The target was thiosulfate sulfurtransferase/rhodanese-like domain-containing protein 3 from Comatulida.

Target sequence: MTTCEKEQQNSGIIRYDELRKLVNEDRVHLIDVRSNEEVKNSGKIGKATVIPVATINDALQLPEKEFTHRYGITKPSFDDDRLVFSCTAGVRCKTAWETARELGFTKSRYYEGSWREWAAKENLN

Starting binder sequence: MSYEELMELAKEAMKAVKEMKEAGKSMDEIVEALREIMRAKGLEVKETQLKLLYFKIMELMDAGKSEEEMLEPVVKPLASIIERIKRASQ

Folding the sequences together gives this model.
Amino acid sequence: MTTCEKEQQNSGIIRYDELRKLVNEDRVHLIDVRSNEEVKNSGKIGKATVIPVATINDALQLPEKEFTHRYGITKPSFDDDRLVFSCTAGVRCKTAWETARELGFTKSRYYEGSWREWAAKENLN
Amino acid sequence: MSYEELMELAKEAMKAVKEMKEAGKSMDEIVEALREIMRAKGLEVKETQLKLLYFKIMELMDAGKSEEEMLEPVVKPLASIIERIKRASQ
Repeated sequence: MTTCEKEQQNSGIIRYDELRKLVNEDRVHLIDVRSNEEVKNSGKIGKATVIPVATINDALQLPEKEFTHRYGITKPSFDDDRLVFSCTAGVRCKTAWETARELGFTKSRYYEGSWREWAAKENLN
Repeated sequence: MSYEELMELAKEAMKAVKEMKEAGKSMDEIVEALREIMRAKGLEVKETQLKLLYFKIMELMDAGKSEEEMLEPVVKPLASIIERIKRASQ
């Protein structure tokens, strides 16, 4: 494995083309870390669950029952390789991803292009 | 750390973020200022936690919260950060 491949594997970035496939195939556990108001105003990618970035550290430490009660979805396992964070421009979700990795979600990724790229490529406003 | 000390630390963090944002400083510069504030209290805080604190303060400011309304929401993550440091250092 080359240094470039190791850095990409460790960077945890998922790009638009791959994410679009996974969203269309319903094979992604997508968390949008924007505020609820931002998502209400713009929409979201696919079936993303909204967990604002300032809440993510506490949210991922909740017991499974409480997580499901609060967010309406099964809590991701530590092994979940479908876990993806998104935001507006890649900054908040990178922090969420770093936080998740520190908590043991080591297969998670983040969508660097986020809503700004998604909306542009999908012709959304 | 006492609750009163947490409150003063929260106020100092909030002031730094607000003043530096108004001065046009970058997120990275503001996060570094938060690191220095924590170090002055003997706390070595991970960069991810400083960023989460920054985003919490920014979220509250963007929502138009007063300083009084922001205090408890900022104290809570600070208390969590300090608890993690205590466990890590034993």

All structures and binding outcomes here were predicted by computer, not measured.

The first mutant of the binder was Phe55Met/Arg84Met. Phe55 lay against the target's Val53, Arg92 and Thr95, while Arg84 only grazed its Asn57. Once these replacements were introduced, the predicted interaction weakened sharply relative to the baseline, meaning the best design so far. No reliable bound arrangement emerged. Losing the broad aromatic ring was a plausible cause, though Arg84Met may have contributed.

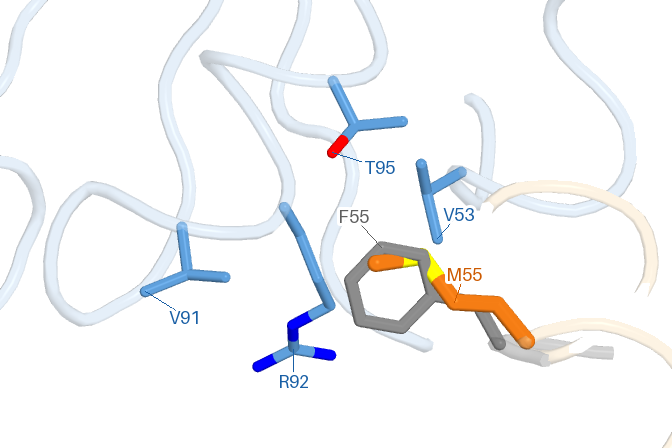
Phe55Met near the target's Val53, Val91, Arg92 and Thr95, with the old side chain gray, the new one orange and target residues blue. In every panel, a dashed line is a polar contact in that particular model; the discussion ignores those that don't recur across predictions.

Met7Arg changed a helix 1 residue that had no lasting contact with the target. With it in place, the target was predicted to be engaged about as well as by the baseline. The arginine stayed clear of the interface too, which probably explained the indifference, and it was not kept.

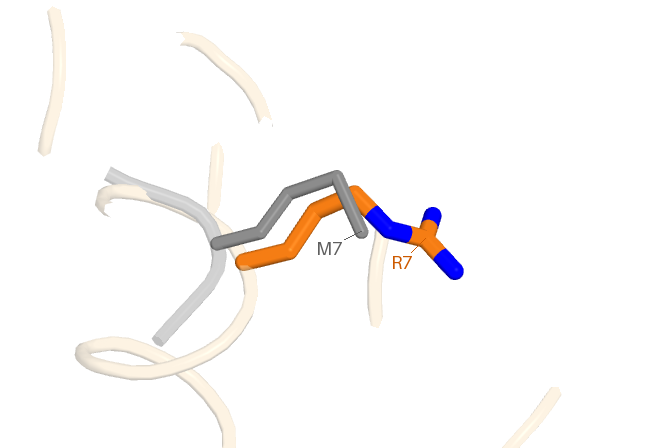
Met7Arg, with no target residue near enough to draw.

Ser80Lys/Ile81Leu altered helix 4, where Ser80 brushed the target's Asp58 and Ile81 made no persistent contact. After these replacements, the binder showed a predicted gain in affinity and became the baseline. Lys80 and the binder's existing Arg84 both formed salt bridges with Asp58, while Leu81 stayed off the target. Charge pairing seemed the likely benefit, although neither replacement was tested alone.

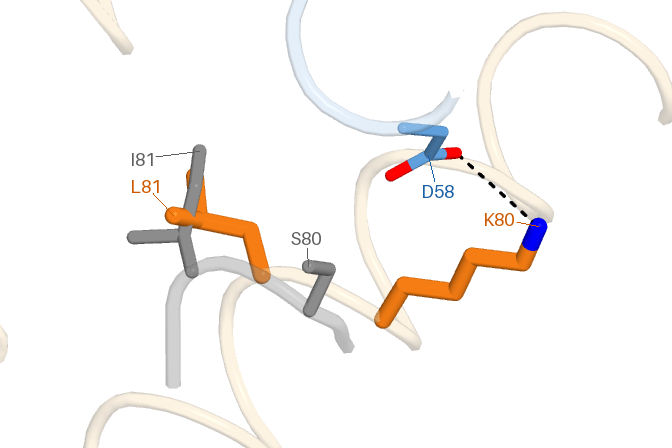
Ser80Lys/Ile81Leu and the target's Asp58.

Next came Thr48Ser/Lys51Leu in helix 3. Thr48 rested on the target's Glu98 and Glu102, hydrogen bonding to the latter. Lys51 leaned on the target's Thr95 and had begun with a salt bridge to Glu98. This mutant came out far behind the baseline in the prediction, with no convincing placement on the target. Serine kept a hydroxyl but lacked threonine's methyl, and leucine removed a positive charge beside an acidic patch. Either could have hurt.

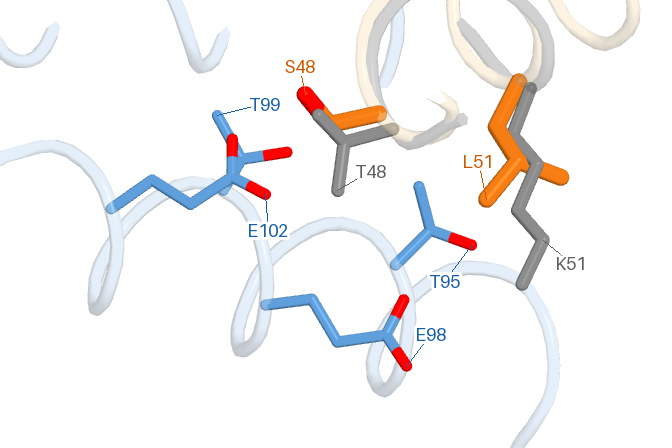
Thr48Ser/Lys51Leu overlaid on the earlier pose, by the target's Thr95, Glu98, Thr99 and Glu102.

Thr48Pro/Gln49Arg replaced the same threonine along with a glutamine that lightly touched the target's Asn57 and Thr99. With this pair in place, predicted binding was much weaker than for the baseline, and the complex was too uncertain to read contacts from. Proline could not supply the hydroxyl for bonding to Glu102, and the long arginine may also have fitted poorly.

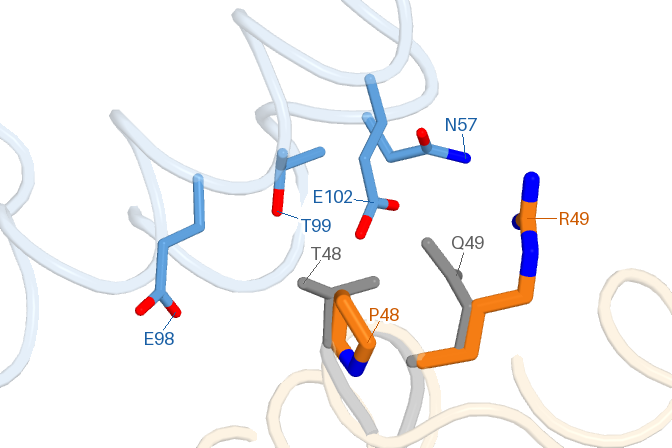
Thr48Pro/Gln49Arg overlaid on the earlier pose, near the target's Asn57, Glu98, Thr99 and Glu102.

Leu52Gln changed a helix 3 leucine nestled against the target's Val53 and Thr95. Once it was introduced, the modelled interaction weakened greatly, leaving no dependable pose. Burying a polar amide against those methyl groups probably cost more in lost water contacts than it returned.

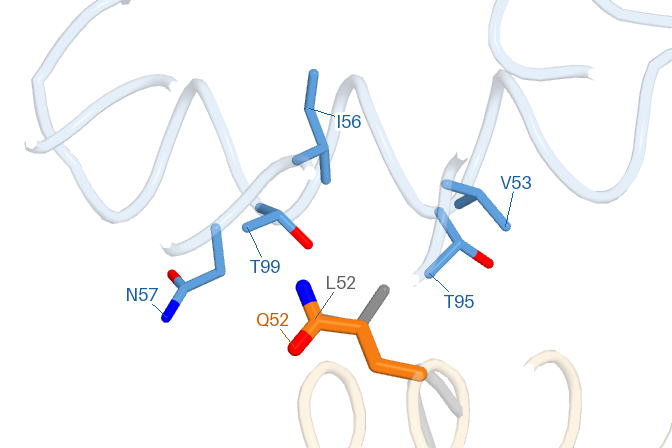
Leu52Gln overlaid on the earlier pose, among the target's Val53, Ile56, Asn57, Thr95 and Thr99.

Lys56His sat one turn further along, where the binder's lysine lay on the target's Ala54. With histidine there, the target was predicted to be engaged better, and this mutant became the baseline. His56 touched the same alanine, so the contacts alone did not explain the gain. A compact, largely neutral ring may have suited that small nonpolar surface better than a flexible, charged chain.

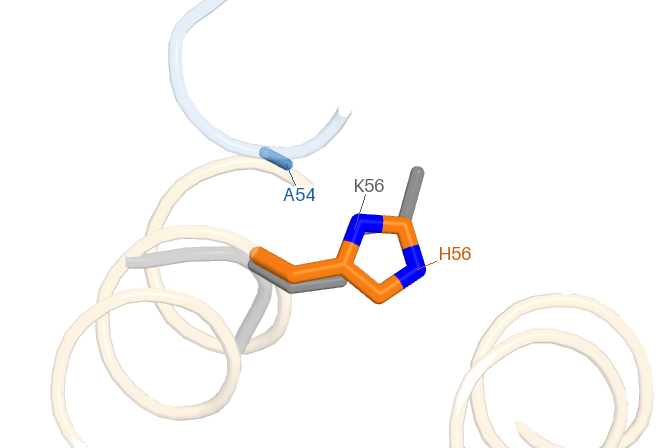
Lys56His beside the target's Ala54.

Leu52Tyr returned to the leucine, which now contacted the target's Ile56 as well as Val53 and Thr95. After this replacement, the binder showed a large computed loss in affinity and could not be placed with confidence. The long, rigid ring and its hydroxyl were presumably too much for a snug hydrophobic site.

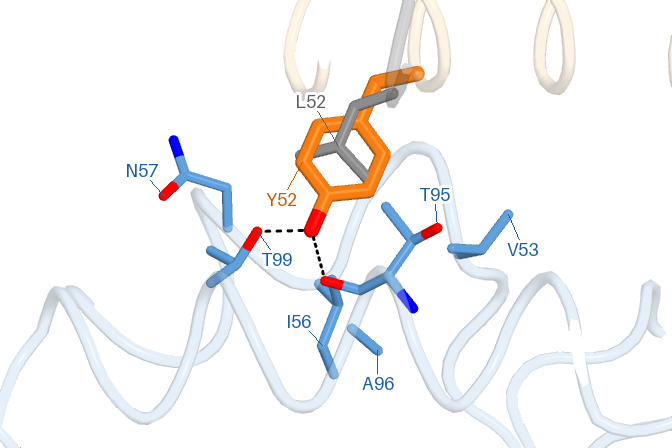
Leu52Tyr among the target's Val53, Ile56, Asn57, Thr95, Ala96 and Thr99.

Leu52Ala/Glu59Asp shortened both that leucine and a helix 3 glutamate that skimmed the target's Ser35 and Ala54. The prediction put this mutant far behind the baseline, without a trustworthy complex. Alanine probably left the leucine's space unfilled, though the aspartate's share could not be separated out.

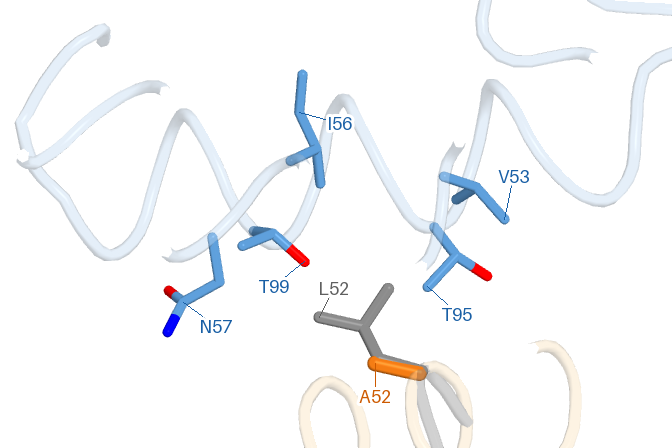
Leu52Ala overlaid on the earlier pose, facing the target's Val53, Ile56, Asn57, Thr95 and Thr99.

Leu52Val took a single carbon from the side chain resting on the target's Val53, Ile56 and Thr95. With valine in place, binding was expected to be much weaker than for the baseline. Val52 lost all three partners and met the target's Ala54 instead. Taken with the other replacements here, this suggested that the site needed leucine's reach and shape as well as its hydrophobicity.

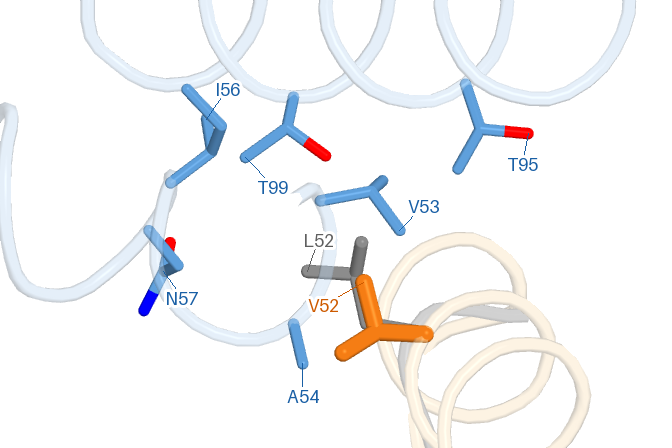
Leu52Val with the target's Val53, Ala54, Ile56, Asn57, Thr95 and Thr99.

In Phe55Leu/Glu59Pro, the original phenylalanine covered the target's Val53, Val91, Arg92 and Thr95, and the glutamate was only just within reach of Ser35 and Ala54. Once both were replaced, the predicted interaction weakened substantially. Leu55 kept the other partners but missed Val91, and Pro59 had no stable contact. Reduced coverage, a proline straining helix 3, or both could have been responsible.

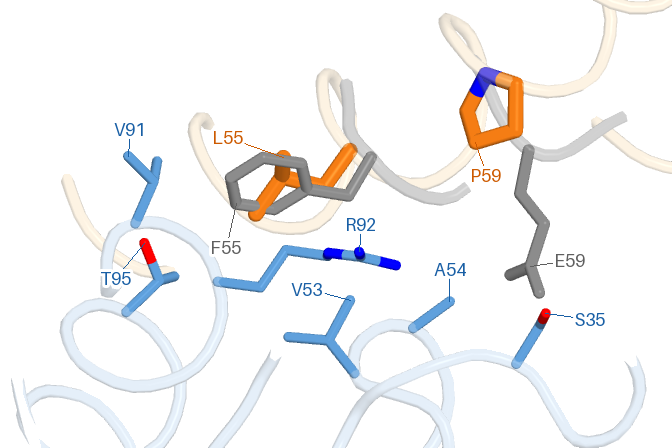
Phe55Leu/Glu59Pro near the target's Ser35, Val53, Ala54, Val91, Arg92 and Thr95.

Gln49Asp/Pro77His changed a glutamine that by then hydrogen bonded to the target's Asn57, and a helix 4 proline with no regular target contact. With these in place, the target was engaged better in the model, and both entered the baseline. Asp49 retained the hydrogen bond, His77 reached the target's Ala54, and the binder's Arg84 settled against Asn57. The added packing may have outweighed two apparent costs: the binder's Lys80 lost its salt bridge to Asp58, and its Glu59 came near the target's like-charged Glu38. Neither replacement could be credited individually.

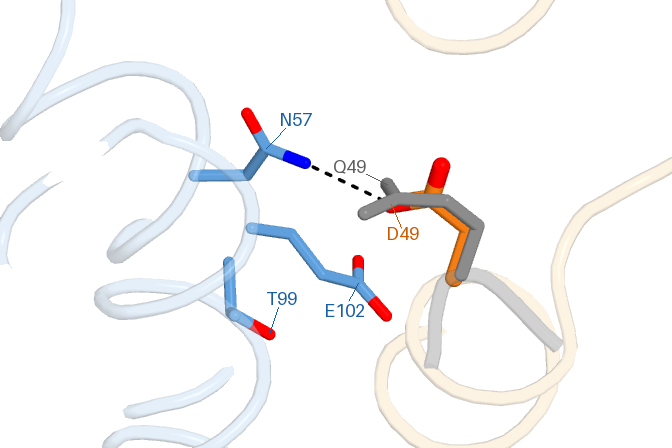
Gln49Asp near the target's Asn57, Thr99 and Glu102.

Thr48Asn/His56Phe replaced the threonine bonded to the target's Glu102 and the histidine on its Ala54. After this change, the binder showed a steep drop in predicted affinity, and its position on the target was unresolved. Asparagine may have lacked threonine's hydrogen bonding geometry, or phenylalanine may have been too bulky beside the alanine.

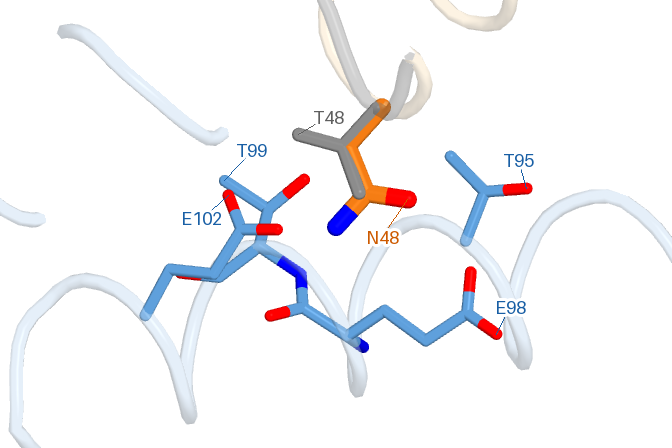
Thr48Asn overlaid on the earlier pose, by the target's Thr95, Glu98, Thr99 and Glu102.

Phe55Tyr/Leu81Ile added a hydroxyl to the ring spanning the target's Val53, Val91, Arg92 and Thr95, and restored the starting residue at noncontacting position 81. This mutant was predicted to come out behind the baseline. Tyr55 preserved the packing and even hydrogen bonded to Thr95, so the contacts offered no clear explanation. Partly burying the hydroxyl may have been costly, or Ile81 may have disturbed the binder's own packing.

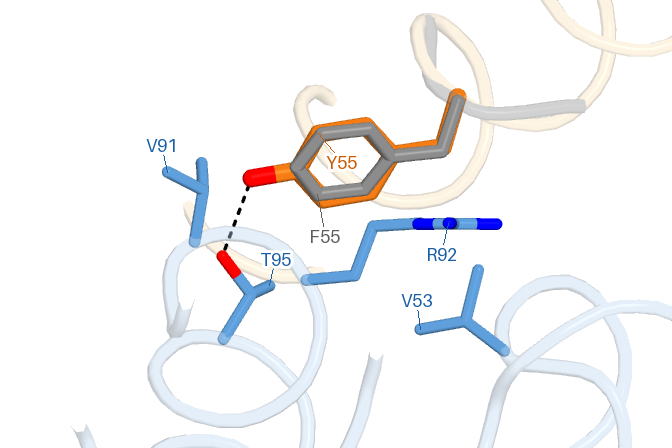
Phe55Tyr against the target's Val53, Val91, Arg92 and Thr95.

Phe55Tyr/His77Leu combined the same ring change with replacement of the histidine touching the target's Ala54. With both in place, computed binding was far weaker than for the baseline, and no credible pose was found. The larger drop than in the previous tyrosine mutant hinted that His77 mattered, although His77Leu was never examined by itself.

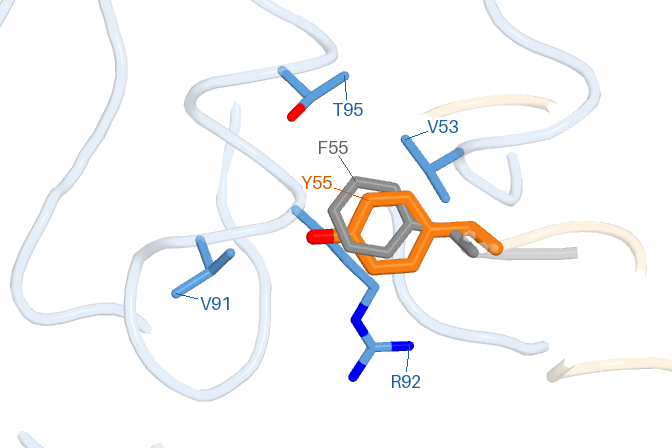
Phe55Tyr with the target's Val53, Val91, Arg92 and Thr95.

Phe55Tyr/Glu59Leu paired the tyrosine with replacement of a glutamate that formed a salt bridge to the target's Arg92 while sitting close to its Glu38. Once these were introduced, the predicted interaction weakened severely. Tyr55 missed the target's Val91, and Leu59 merely grazed its Ser35. The binder's Lys80 regained its bridge to Asp58, but its Met27, Asp49 and Leu52 lost contact with the target's Val91, Asn57 and Ile56, respectively. The binder had apparently shifted, and any relief from charge repulsion did not compensate.

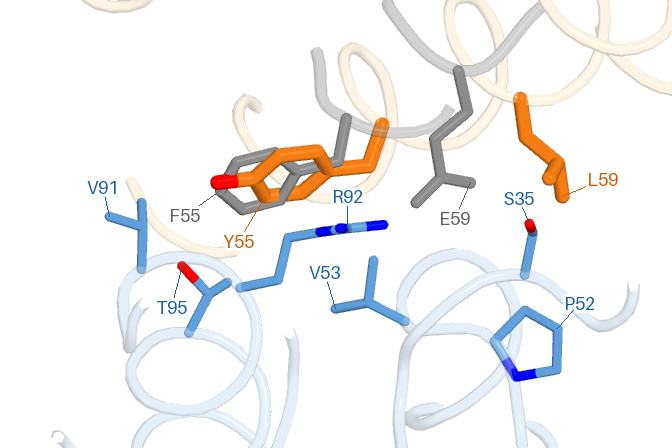
Phe55Tyr/Glu59Leu near the target's Ser35, Pro52, Val53, Val91, Arg92 and Thr95.

The best design overall carried Gln49Asp/Lys56His/Pro77His/Ser80Lys/Ile81Leu. It was predicted to bind far better than the starting binder, with a confidently modelled interface.

Final binder sequence: MSYEELMELAKEAMKAVKEMKEAGKSMDEIVEALREIMRAKGLEVKETDLKLLYFHIMELMDAGKSEEEMLEPVVKHLAKLIERIKRASQ

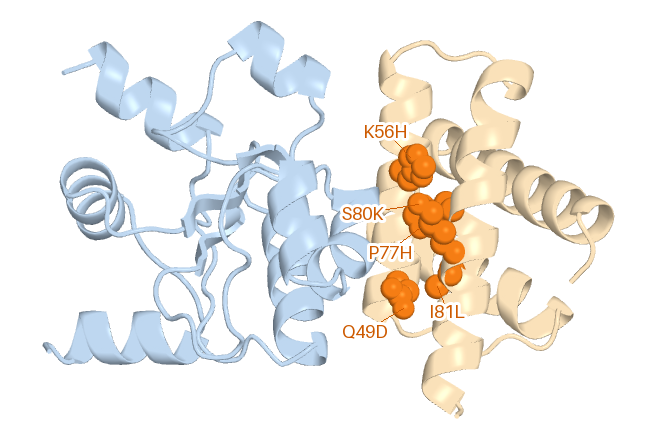
The final complex, with the target pale blue, the binder pale orange and side chains that differ from the start as orange spheres.

For this target, the predictions favored a hydrophobic center on the binder's helix 3: Leu52 against the target's Val53, Ile56 and Thr95, and Phe55 across its Val53, Val91, Arg92 and Thr95. The binder's Met27 and Lys51 added packing on Val91 and Thr95, respectively.

Around that center, they favored polar partners: the binder's Thr48 for the target's Glu102, Asp49 for Asn57, and Glu59 for Arg92 despite the nearby Glu38. The target's Ala54 was best served by histidines at binder positions 56 and 77, and its Asp58 by the positively charged Lys80 and Arg84, with the arginine supplying the salt bridge.

The clearest things to avoid were smaller, bulkier or polar side chains at binder position 52. Every mutant that altered Thr48, Phe55 or Glu59 also fared worse in the predictions, including those with proline or a seemingly mild tyrosine, but that evidence was less direct because each carried a second replacement.